# Reshaping a minibinder against a Cgl0159-like domain

The starting design was an 84-residue minibinder with three helices, set against the C-terminal helices of a Cgl0159-like domain-containing protein from the Terrabacteria group. All structures and outcomes here were computed rather than measured, so real binding may differ.

Target sequence: MDIARLIAGRRCPGSAHKALLKREQPATLLPNGKFLIMAADHPARGAFAAGANPRAMEDRFDLLQRLCDALAVPGVSGLLGTADIIEDLALLGVLDGKWVYGSMNRAGLAGAAWELDDRITGYTAKGITKAGLQGGKILLRIAYDETETVSTLEMAGKVVTDLSRRQRIAMVEPFISRREDKQVVNDVSTDAVTRSIAIASGLGSNSAYTVLKLPDTPDLERFARATTLPIVILGGEVSNDAAKTLRRWALLLEIPNVIGLVIGRSLLYPQSGDVQGAVANAAQLLS

Starting binder: MTADELLKELLKVRRRKRERAQIAIALGGLNGLPSSSEALDVFFKMNKDSGSSLVADMKKADAKDKAEAKELIAQIGELEKAEQ

Predicted complex (target, then binder):
Amino acid sequence: MDIARLIAGRRCPGSAHKALLKREQPATLLPNGKFLIMAADHPARGAFAAGANPRAMEDRFDLLQRLCDALAVPGVSGLLGTADIIEDLALLGVLDGKWVYGSMNRAGLAGAAWELDDRITGYTAKGITKAGLQGGKILLRIAYDETETVSTLEMAGKVVTDLSRRQRIAMVEPFISRREDKQVVNDVSTDAVTRSIAIASGLGSNSAYTVLKLPDTPDLERFARATTLPIVILGGEVSNDAAKTLRRWALLLEIPNVIGLVIGRSLLYPQSGDVQGAVANAAQLLS
Amino acid sequence: MTADELLKELLKVRRRKRERAQIAIALGGLNGLPSSSEALDVFFKMNKDSGSSLVADMKKADAKDKAEAKELIAQIGELEKAEQ
């Protein structure tokens, strides 16, 4: 990784935007076949934990090196990130031919009392278009006991509509969530996941550009029948059992409308310490 | 077989497919395709009427690997259900 190139680029306002527009862009909004996208939008919530390390993602240069290493693995199609990460990687020149998606919200800040009062504080749909990105991603937490959920659903519907008007992917990551001892927790039971799918699928004035970013869940038969929309699988927390994680992804990838994996911490911070090995193992599932 | 052993066998099948796709890319000049499955599909379509024993052998191996992968995935699924 060329740290000097990155720092020099950041000293010149506008250089990151130029780098984004000069990159070779793919011809389509989604990769062909089943795909792997690296996700790095988690740190912008103030959340640095990966596995047992509560500060894993705090070192920006280490994170960028892991991302450069991952993006170099054959079979990795692209990146999901916040503007800062996407701009850093564009300045480093590692996004040529990659599908890039911009995170539009951050689900509040991790641990904040208002974490569930979430707003569009990242990319806008217009900003995604101007930056030459293939789409945007929304984290949608549906908390039945929180009045802010009404505003979040309205916002998400407007964003899905705006992205479709601009012919950009709307990647919606829905959860049924609750606050538990000052922490927001997501319910990944099959009942909760299928409910979140139904609620998210109805957002906006059309769903032609909608992709659902969903967790693993116990009952894959119910999961597979919950929607006709394209699905990408999220990685969640770093597991102590990488082999079980790969087996679960292999099963999920057999579902016809599961079109890819969008994975962050579990591949960027593997227990083995071998980012490229972990990413290659996941990419091998896609054949 | 254990679930871990089944995963190892599945990855072997996937590696054979990736290696086969690299051969297809080299022989067919198929740069820039994003997946092994796409490269092989394009290669086999381009060579649909070929009398080449190499192309025929590649098709047969690909079909065999696809069937093996399907069976391995089914067995992984049954073991994962039993663990629940």
């Amino acid at each position: 990784m060329d740290i000097a190139r990155l720092i020099a680029g950041r000293r010149c306002p506008g250089s990151a935007h130029k780098a984004l527009l000069k990159r070779e862009q793919p011809a389509t909004l989604l990769p062909n076949g089943k795909f792997l996208i690296m996700a790095a939008d988690h740190p912008a919530r103030g959340a640095f934990a990966a596995g047992a390390n509560p500060r894993a993602m705090e070192d920006r240069f280490d994170l960028l090196q892991r991302l450069c290493d991952a993006l170099a693995v054959p079979g990795v199609s692209g990146l999901l990130g916040t503007a800062d990460i996407i701009e850093d990687l564009a300045l480093l020149g590692v996004l040529d031919g990659k599908w890039v998606y911009g995170s539009m919200n951050r689900a509040g800040l991790a641990g904040a009392a208002w974490e569930l009062d979430d707003r569009i504080t990242g990319y806008t749909a217009k900003g995604i278009t101007k930056a030459g990105l293939q789409g945007g991603k929304i984290l949608l937490r549906i908390a039945y006991d929180e009045t802010e959920t009404v505003s979040t659903l309205e916002m998400a519907g407007k964003v899905v509509t705006d992205l479709s008007r601009r012919q950009r992917i709307a990647m919606v990551e829905p959860f049924i969530s609750r606050r538990e001892d000052k922490q927001v927790v997501n319910d990944v039971s099959t009942d909760a996941v299928t409910r979140s799918i139904a609620i998210a699928s109805g957002l906006g004035s059309n769903s032609a550009y909608t992709v659902l970013k969903l967790p693993d869940t116990p009952d894959l038969e119910r999961f597979a029948r919950a929607t006709t929309l394209p699905i990408v699988i999220l990685g969640g927390e770093v597991s102590n059992d990488a082999a079980k994680t790969l087996r679960r992804w292999a099963l999920l990838l057999e579902i016809p409308n599961v079109i890819g994996l969008v994975i962050g911490r579990s591949l960027l911070y593997p227990q083995s310490g071998d980012v490229q090995g972990a990413v290659a193992n996941a990419a091998q599932l896609l054949s | 077989m254990t679930a871990d052993e089944l995963l190892k066998e599945l990855l072997k099948v996937r590696r054979r497919k990736r290696e086969r796709a690299q051969i297809a890319i080299a022989l067919g000049g198929l740069n820039g395709l994003p997946s092994s499955s796409e490269a092989l599909d394009v290669f086999f379509k381009m060579n649909k009427d070929s009398g080449s024993s190499l192309v025929a052998d590649m098709k047969k191996a690909d079909a065999k690997d696809k069937a093996e992968a399907k069976e391995l995935i089914a067995q992984i699924g049954e073991l994962e259900k039993a663990e629940q």

On the binder's first helix, Asp4 formed a salt bridge with target Arg247, and Leu7 rested against target Ala243, Leu246 and Arg247. Farther along that helix, Leu11, Arg14 and Arg18 gathered around target Gln284. The following loop and second helix reached target Asn32 and Ser287, while the third helix covered target Arg247, Leu251 and Glu254.

Each step mutated the best design so far, called the reference, and was compared with it.

## Step 1: Arg14 to Lys

Once Arg14 to Lys was introduced, the predicted interaction strengthened greatly. The arginine had formed a salt bridge with target Glu254 and leaned on Gln284 and Ser287. Lysine gave up the bridge but added target Leu285 to that packing. Binder Glu83 also lost its bridge to target Lys244.

The slimmer side chain may have fitted the end of the target's last helix well enough to outweigh those losses. This variant became the reference.

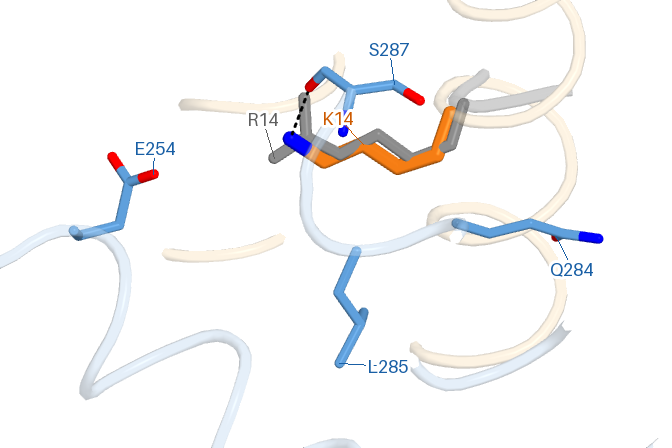
Arg14 to Lys, with the old side chain in gray, the new one in orange, and target Glu254, Gln284, Leu285 and Ser287 in blue. These views use one predicted model apiece and draw its polar contacts as dashes; the discussion ignores those that don't recur across predictions.

## Step 2: Leu10 to Gln and Lys14 to His

Leu10 to Gln with Lys14 to His seemed to hurt predicted binding badly. Binder Leu10 had grazed target Ala250 and Leu285, near the patch held by Lys14. The mutant could not be placed reliably, so its contacts were unknown and neither mutation could be singled out. Both were dropped.

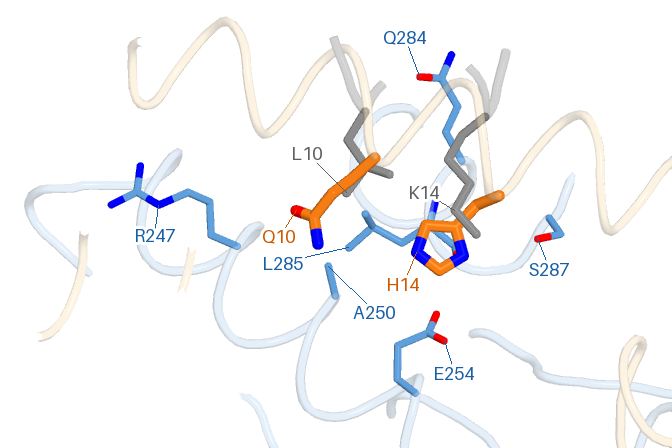
Leu10 to Gln and Lys14 to His near target Ala250, Glu254, Gln284 and Leu285.

## Step 3: Ser35 to Pro

The takeaway for Ser35 to Pro was that modelled binding held about steady. Proline restricts a loop's backbone, but like serine it only brushed target Ser287. The reference kept serine.

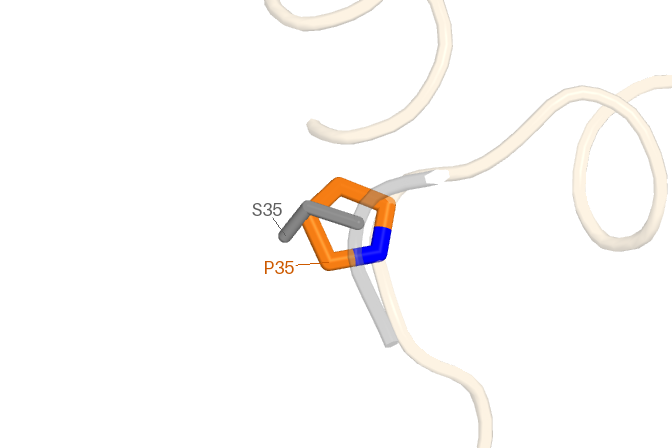
Ser35 to Pro, with no target residue near enough to be drawn.

## Step 4: Gly32 to Lys

Gly32 to Lys was expected to leave binding much as it was. This loop glycine had no stable partner, whereas lysine formed a salt bridge with target Glu24. The cost of immobilizing a flexible side chain and shedding its water may have cancelled the attraction. The mutation was not kept.

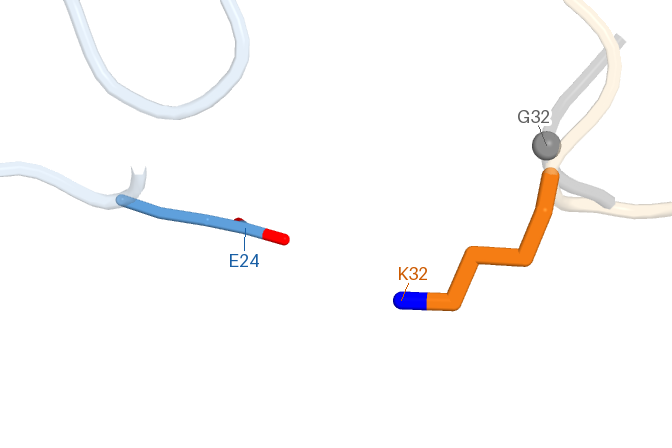
Gly32 to Lys beside target Glu24.

## Step 5: Lys14 to Asn

With Lys14 to Asn, the target was predicted to be held more weakly. Asparagine still touched target Gln284 and hydrogen-bonded to its backbone, but no longer lay against Leu285 or Ser287. The new bond apparently could not make up for the shorter reach, and lysine stayed.

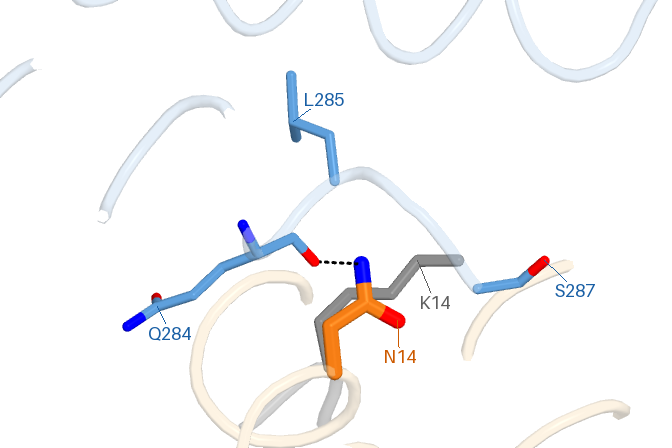
Lys14 to Asn with target Gln284, Leu285 and Ser287.

## Step 6: Leu11 to Thr

Once Leu11 to Thr was made, the computed interaction weakened. Leucine had sat lightly against target Asn281, Gln284 and Leu285, while threonine settled onto Gln284. Binder Lys14 traded its packing against target Gln284 and Ser287 for a bridge to Glu254. Binder Leu7 lost target Ala243, and binder Arg18 gained hydrogen bonds to the target backbone at Gln284 and Leu286.

Threonine branches close to the backbone and suits helices less well than leucine, so it may have shifted this helix's seating. Leucine was retained.

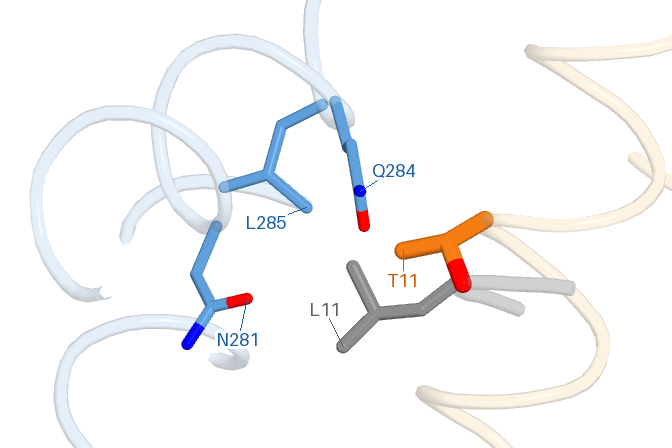
Leu11 to Thr facing target Asn281, Gln284 and Leu285.

## Step 7: Leu33 to Gln

Leu33 to Gln seemed not to matter for predicted binding. Leucine had skimmed target Asn32, and glutamine found no lasting partner, although binder Ser36 came to rest against target Ser287. The reference was unchanged.

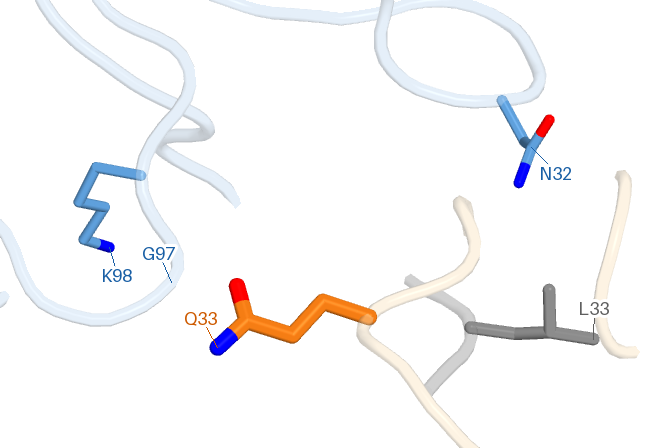
Leu33 to Gln near target Asn32, Gly97 and Lys98.

## Step 8: Leu33 to Gly

For Leu33 to Gly, the upshot was that computed binding stayed roughly level. Glycine kept the faint contact with target Asn32, and binder Glu38 picked up target Gly33. Since removing the side chain was tolerated, it probably contributed little. Glycine was not carried forward.

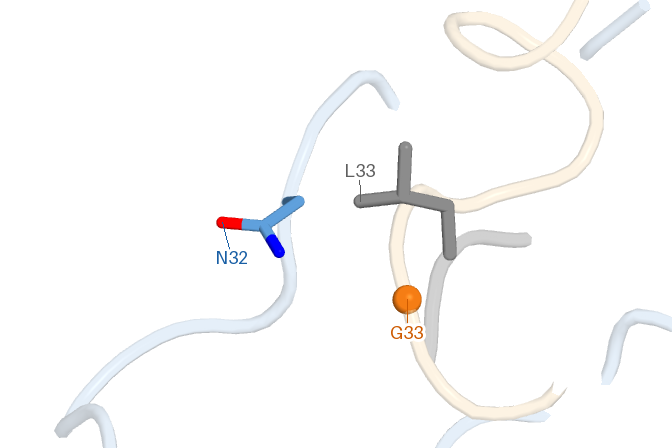
Leu33 to Gly beside target Asn32.

## Step 9: Pro34 to Gln and Gly77 to Tyr

Pro34 to Gln with Gly77 to Tyr was expected to weaken binding. Binder position 34 had no persistent target contact before or after. On the third helix, glycine had just reached target Leu251, whereas tyrosine pressed against Leu251 and Glu221.

Binder Ile73 gained target Ala250, but binder Leu7, Lys14 and Lys17 lost their packing with target Ala243, Gln284 and Ser287, respectively. The bulky ring may have levered the first helix away, though the loop mutation could also have contributed. Neither was kept.

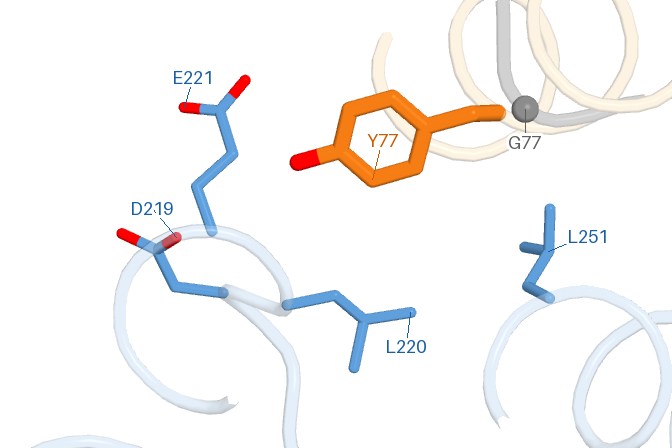
Gly77 to Tyr with target Asp219, Leu220, Glu221 and Leu251.

## Step 10: Arg18 to Met

With Arg18 to Met, the target was predicted to be held more tightly. Arginine had made only glancing contact with target Gln284 and Ser287, while methionine nestled against Ala283 and Gln284. A flexible, nonpolar side chain plausibly suited the alanine's methyl group better than a charged one.

Binder Lys14 swapped packing against target Ser287 for a hydrogen bond from its own backbone, and binder Pro34 met target Pro31 and Trp99. This became the reference.

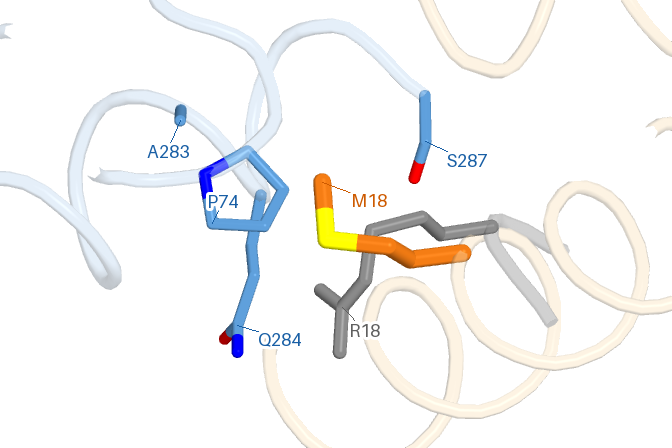
Arg18 to Met among target Pro74, Ala283, Gln284 and Ser287.

## Step 11: Ser35 to Pro and Ser36 to Thr

Once Ser35 to Pro and Ser36 to Thr were introduced, the modelled interaction strengthened. Binder position 35 went from brushing target Asn32, Gly33 and Lys34 to resting on Pro74, and position 36 moved from target Ser287 to Leu286. Binder Lys17 gained a hydrogen bond to the backbone of target Ser287 as Lys14 lost its own, and binder Pro34 left target Pro31 and Trp99.

Both mutations added nonpolar surface beside nonpolar partners. Proline alone had been neutral in step 3, hinting that threonine or the combination mattered, but that comparison used an earlier reference. Both were carried forward.

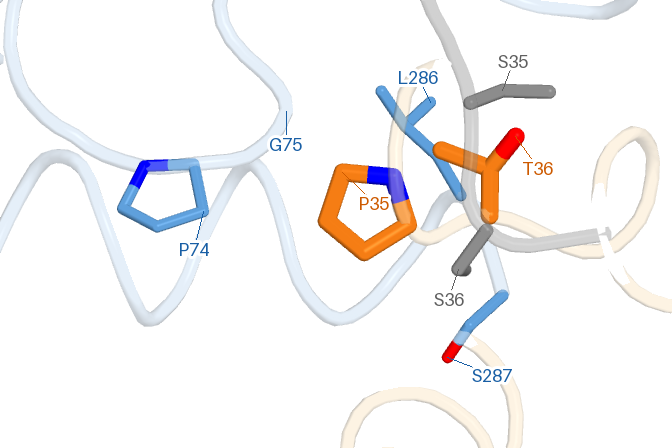
Ser35 to Pro and Ser36 to Thr, with the old binder overlaid on the new pose, near target Pro74, Gly75, Leu286 and Ser287.

## Step 12: Arg15 to Thr and Ile73 to Lys

Arg15 to Thr with Ile73 to Lys appeared to damage predicted binding severely. Binder Arg15 had lain against target Gln284, and binder Ile73 against target Leu251 and Glu254. No dependable arrangement emerged for the mutant. A charge beside the leucine could have been costly, as could threonine in a helix, but the effects were inseparable. The reference stood.

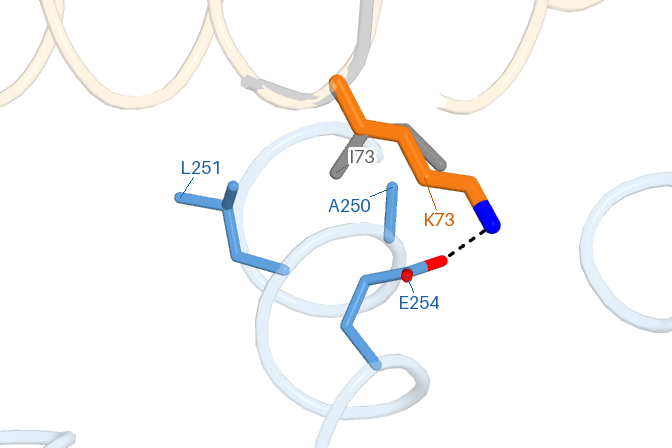
Ile73 to Lys near target Ala250, Leu251 and Glu254.

## Step 13: Lys14 to His

The takeaway for Lys14 to His was that predicted binding deteriorated. Lysine had by now spanned target Gln284, Leu285 and Ser287 while hydrogen-bonding to the Leu285 backbone. Histidine bonded to the Gln284 backbone instead and lost the packing against Ser287, though its own backbone still bonded to that residue. The shorter, stiffer ring probably could not follow lysine's path, and it was not kept.

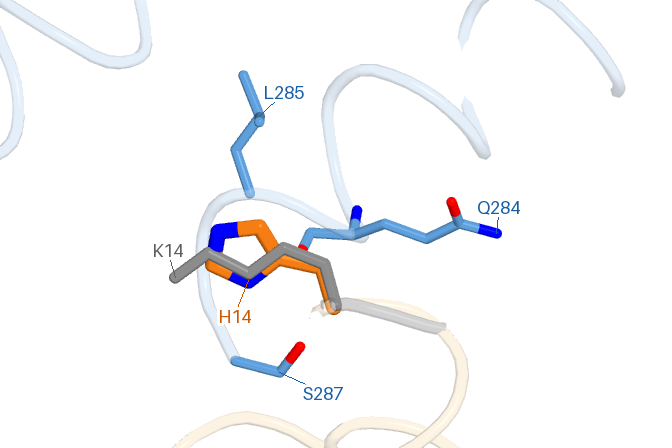
Lys14 to His with target Gln284, Leu285 and Ser287.

## Step 14: Lys14 to Asp and Pro35 to Asn

Lys14 to Asp with Pro35 to Asn was expected to weaken binding sharply. Aspartate retained target Gln284 and the backbone bond to Ser287, but lost Leu285 and the packing against Ser287. Asparagine exchanged target Pro74 for a hydrogen bond to the Asn32 backbone. Binder Thr36 and Ser37 also came away from target Leu286 and Ser287, respectively.

Negative charge is generally unfavorable near a helix's C-terminal end, which may explain part of the pair's effect. Both were discarded.

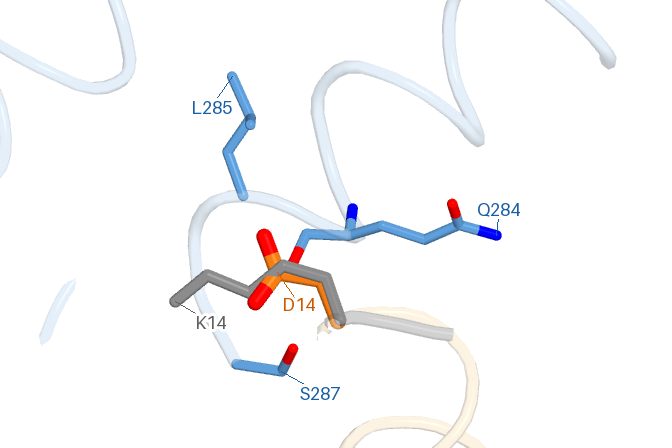
Lys14 to Asp beside target Gln284, Leu285 and Ser287.

## Step 15: Met18 to Val and Gly77 to Ile

With Met18 to Val and Gly77 to Ile, the predicted hold on the target was far weaker. Valine kept target Gln284 but lost Ala283, while isoleucine firmed up glycine's light contact with target Leu251. Binder Lys14 and Lys17 lost their hydrogen bonds to the target backbone, and binder Thr36 left target Leu286.

Shorter reach at position 18, extra bulk at 77, or both may have unsettled the interface. Neither was kept.

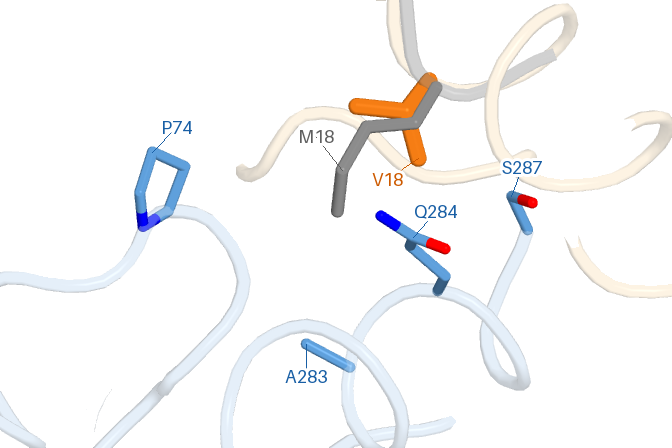
Met18 to Val with target Pro74, Ala283, Gln284 and Ser287.

## The best design

The variant from step 11 ranked highest, far above the start, and had a confidently predicted interface. It carried Arg14 to Lys, Arg18 to Met, Ser35 to Pro and Ser36 to Thr.

Final binder: MTADELLKELLKVKRRKMERAQIAIALGGLNGLPPTSEALDVFFKMNKDSGSSLVADMKKADAKDKAEAKELIAQIGELEKAEQ

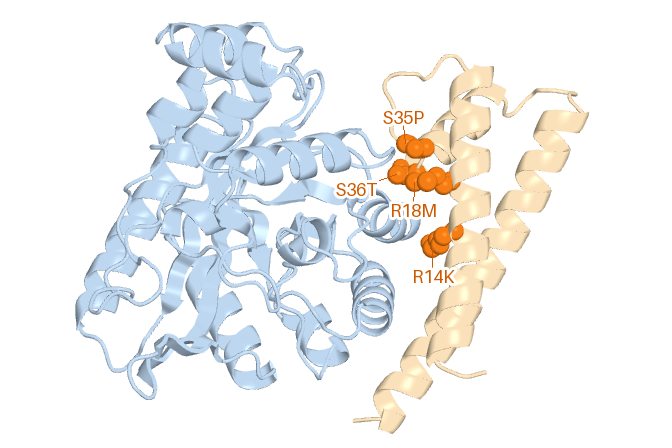
The final complex, with the target in pale blue, the binder in pale orange and the mutated side chains as orange spheres.

## What this target wants

The predictions favored a close fit around target Ala283 to Ser287. At binder position 14, long, slender lysine outranked arginine, asparagine and histidine. Position 18 did best with flexible, nonpolar methionine, and position 11 preferred leucine to threonine. In the binder's loop, Pro35 and Thr36 were favored together against target Pro74 and Leu286, while mutations at 32 and 33 mattered little.

A second patch centered on target Arg247 and Leu251. Acidic binder residues Asp4 and Glu80 paired with the arginine, and hydrophobic Leu7, Ile73 and Ile76 supplied packing, although none was mutated alone.

The predictions argued against shorter side chains at binder position 14. More tentatively, because these came in pairs, they disfavored negative charge at 14, valine at 18, lysine at 73 and bulk at 77. An added salt bridge or hydrogen bond was no guarantee of better predicted binding, especially when packing was lost in exchange.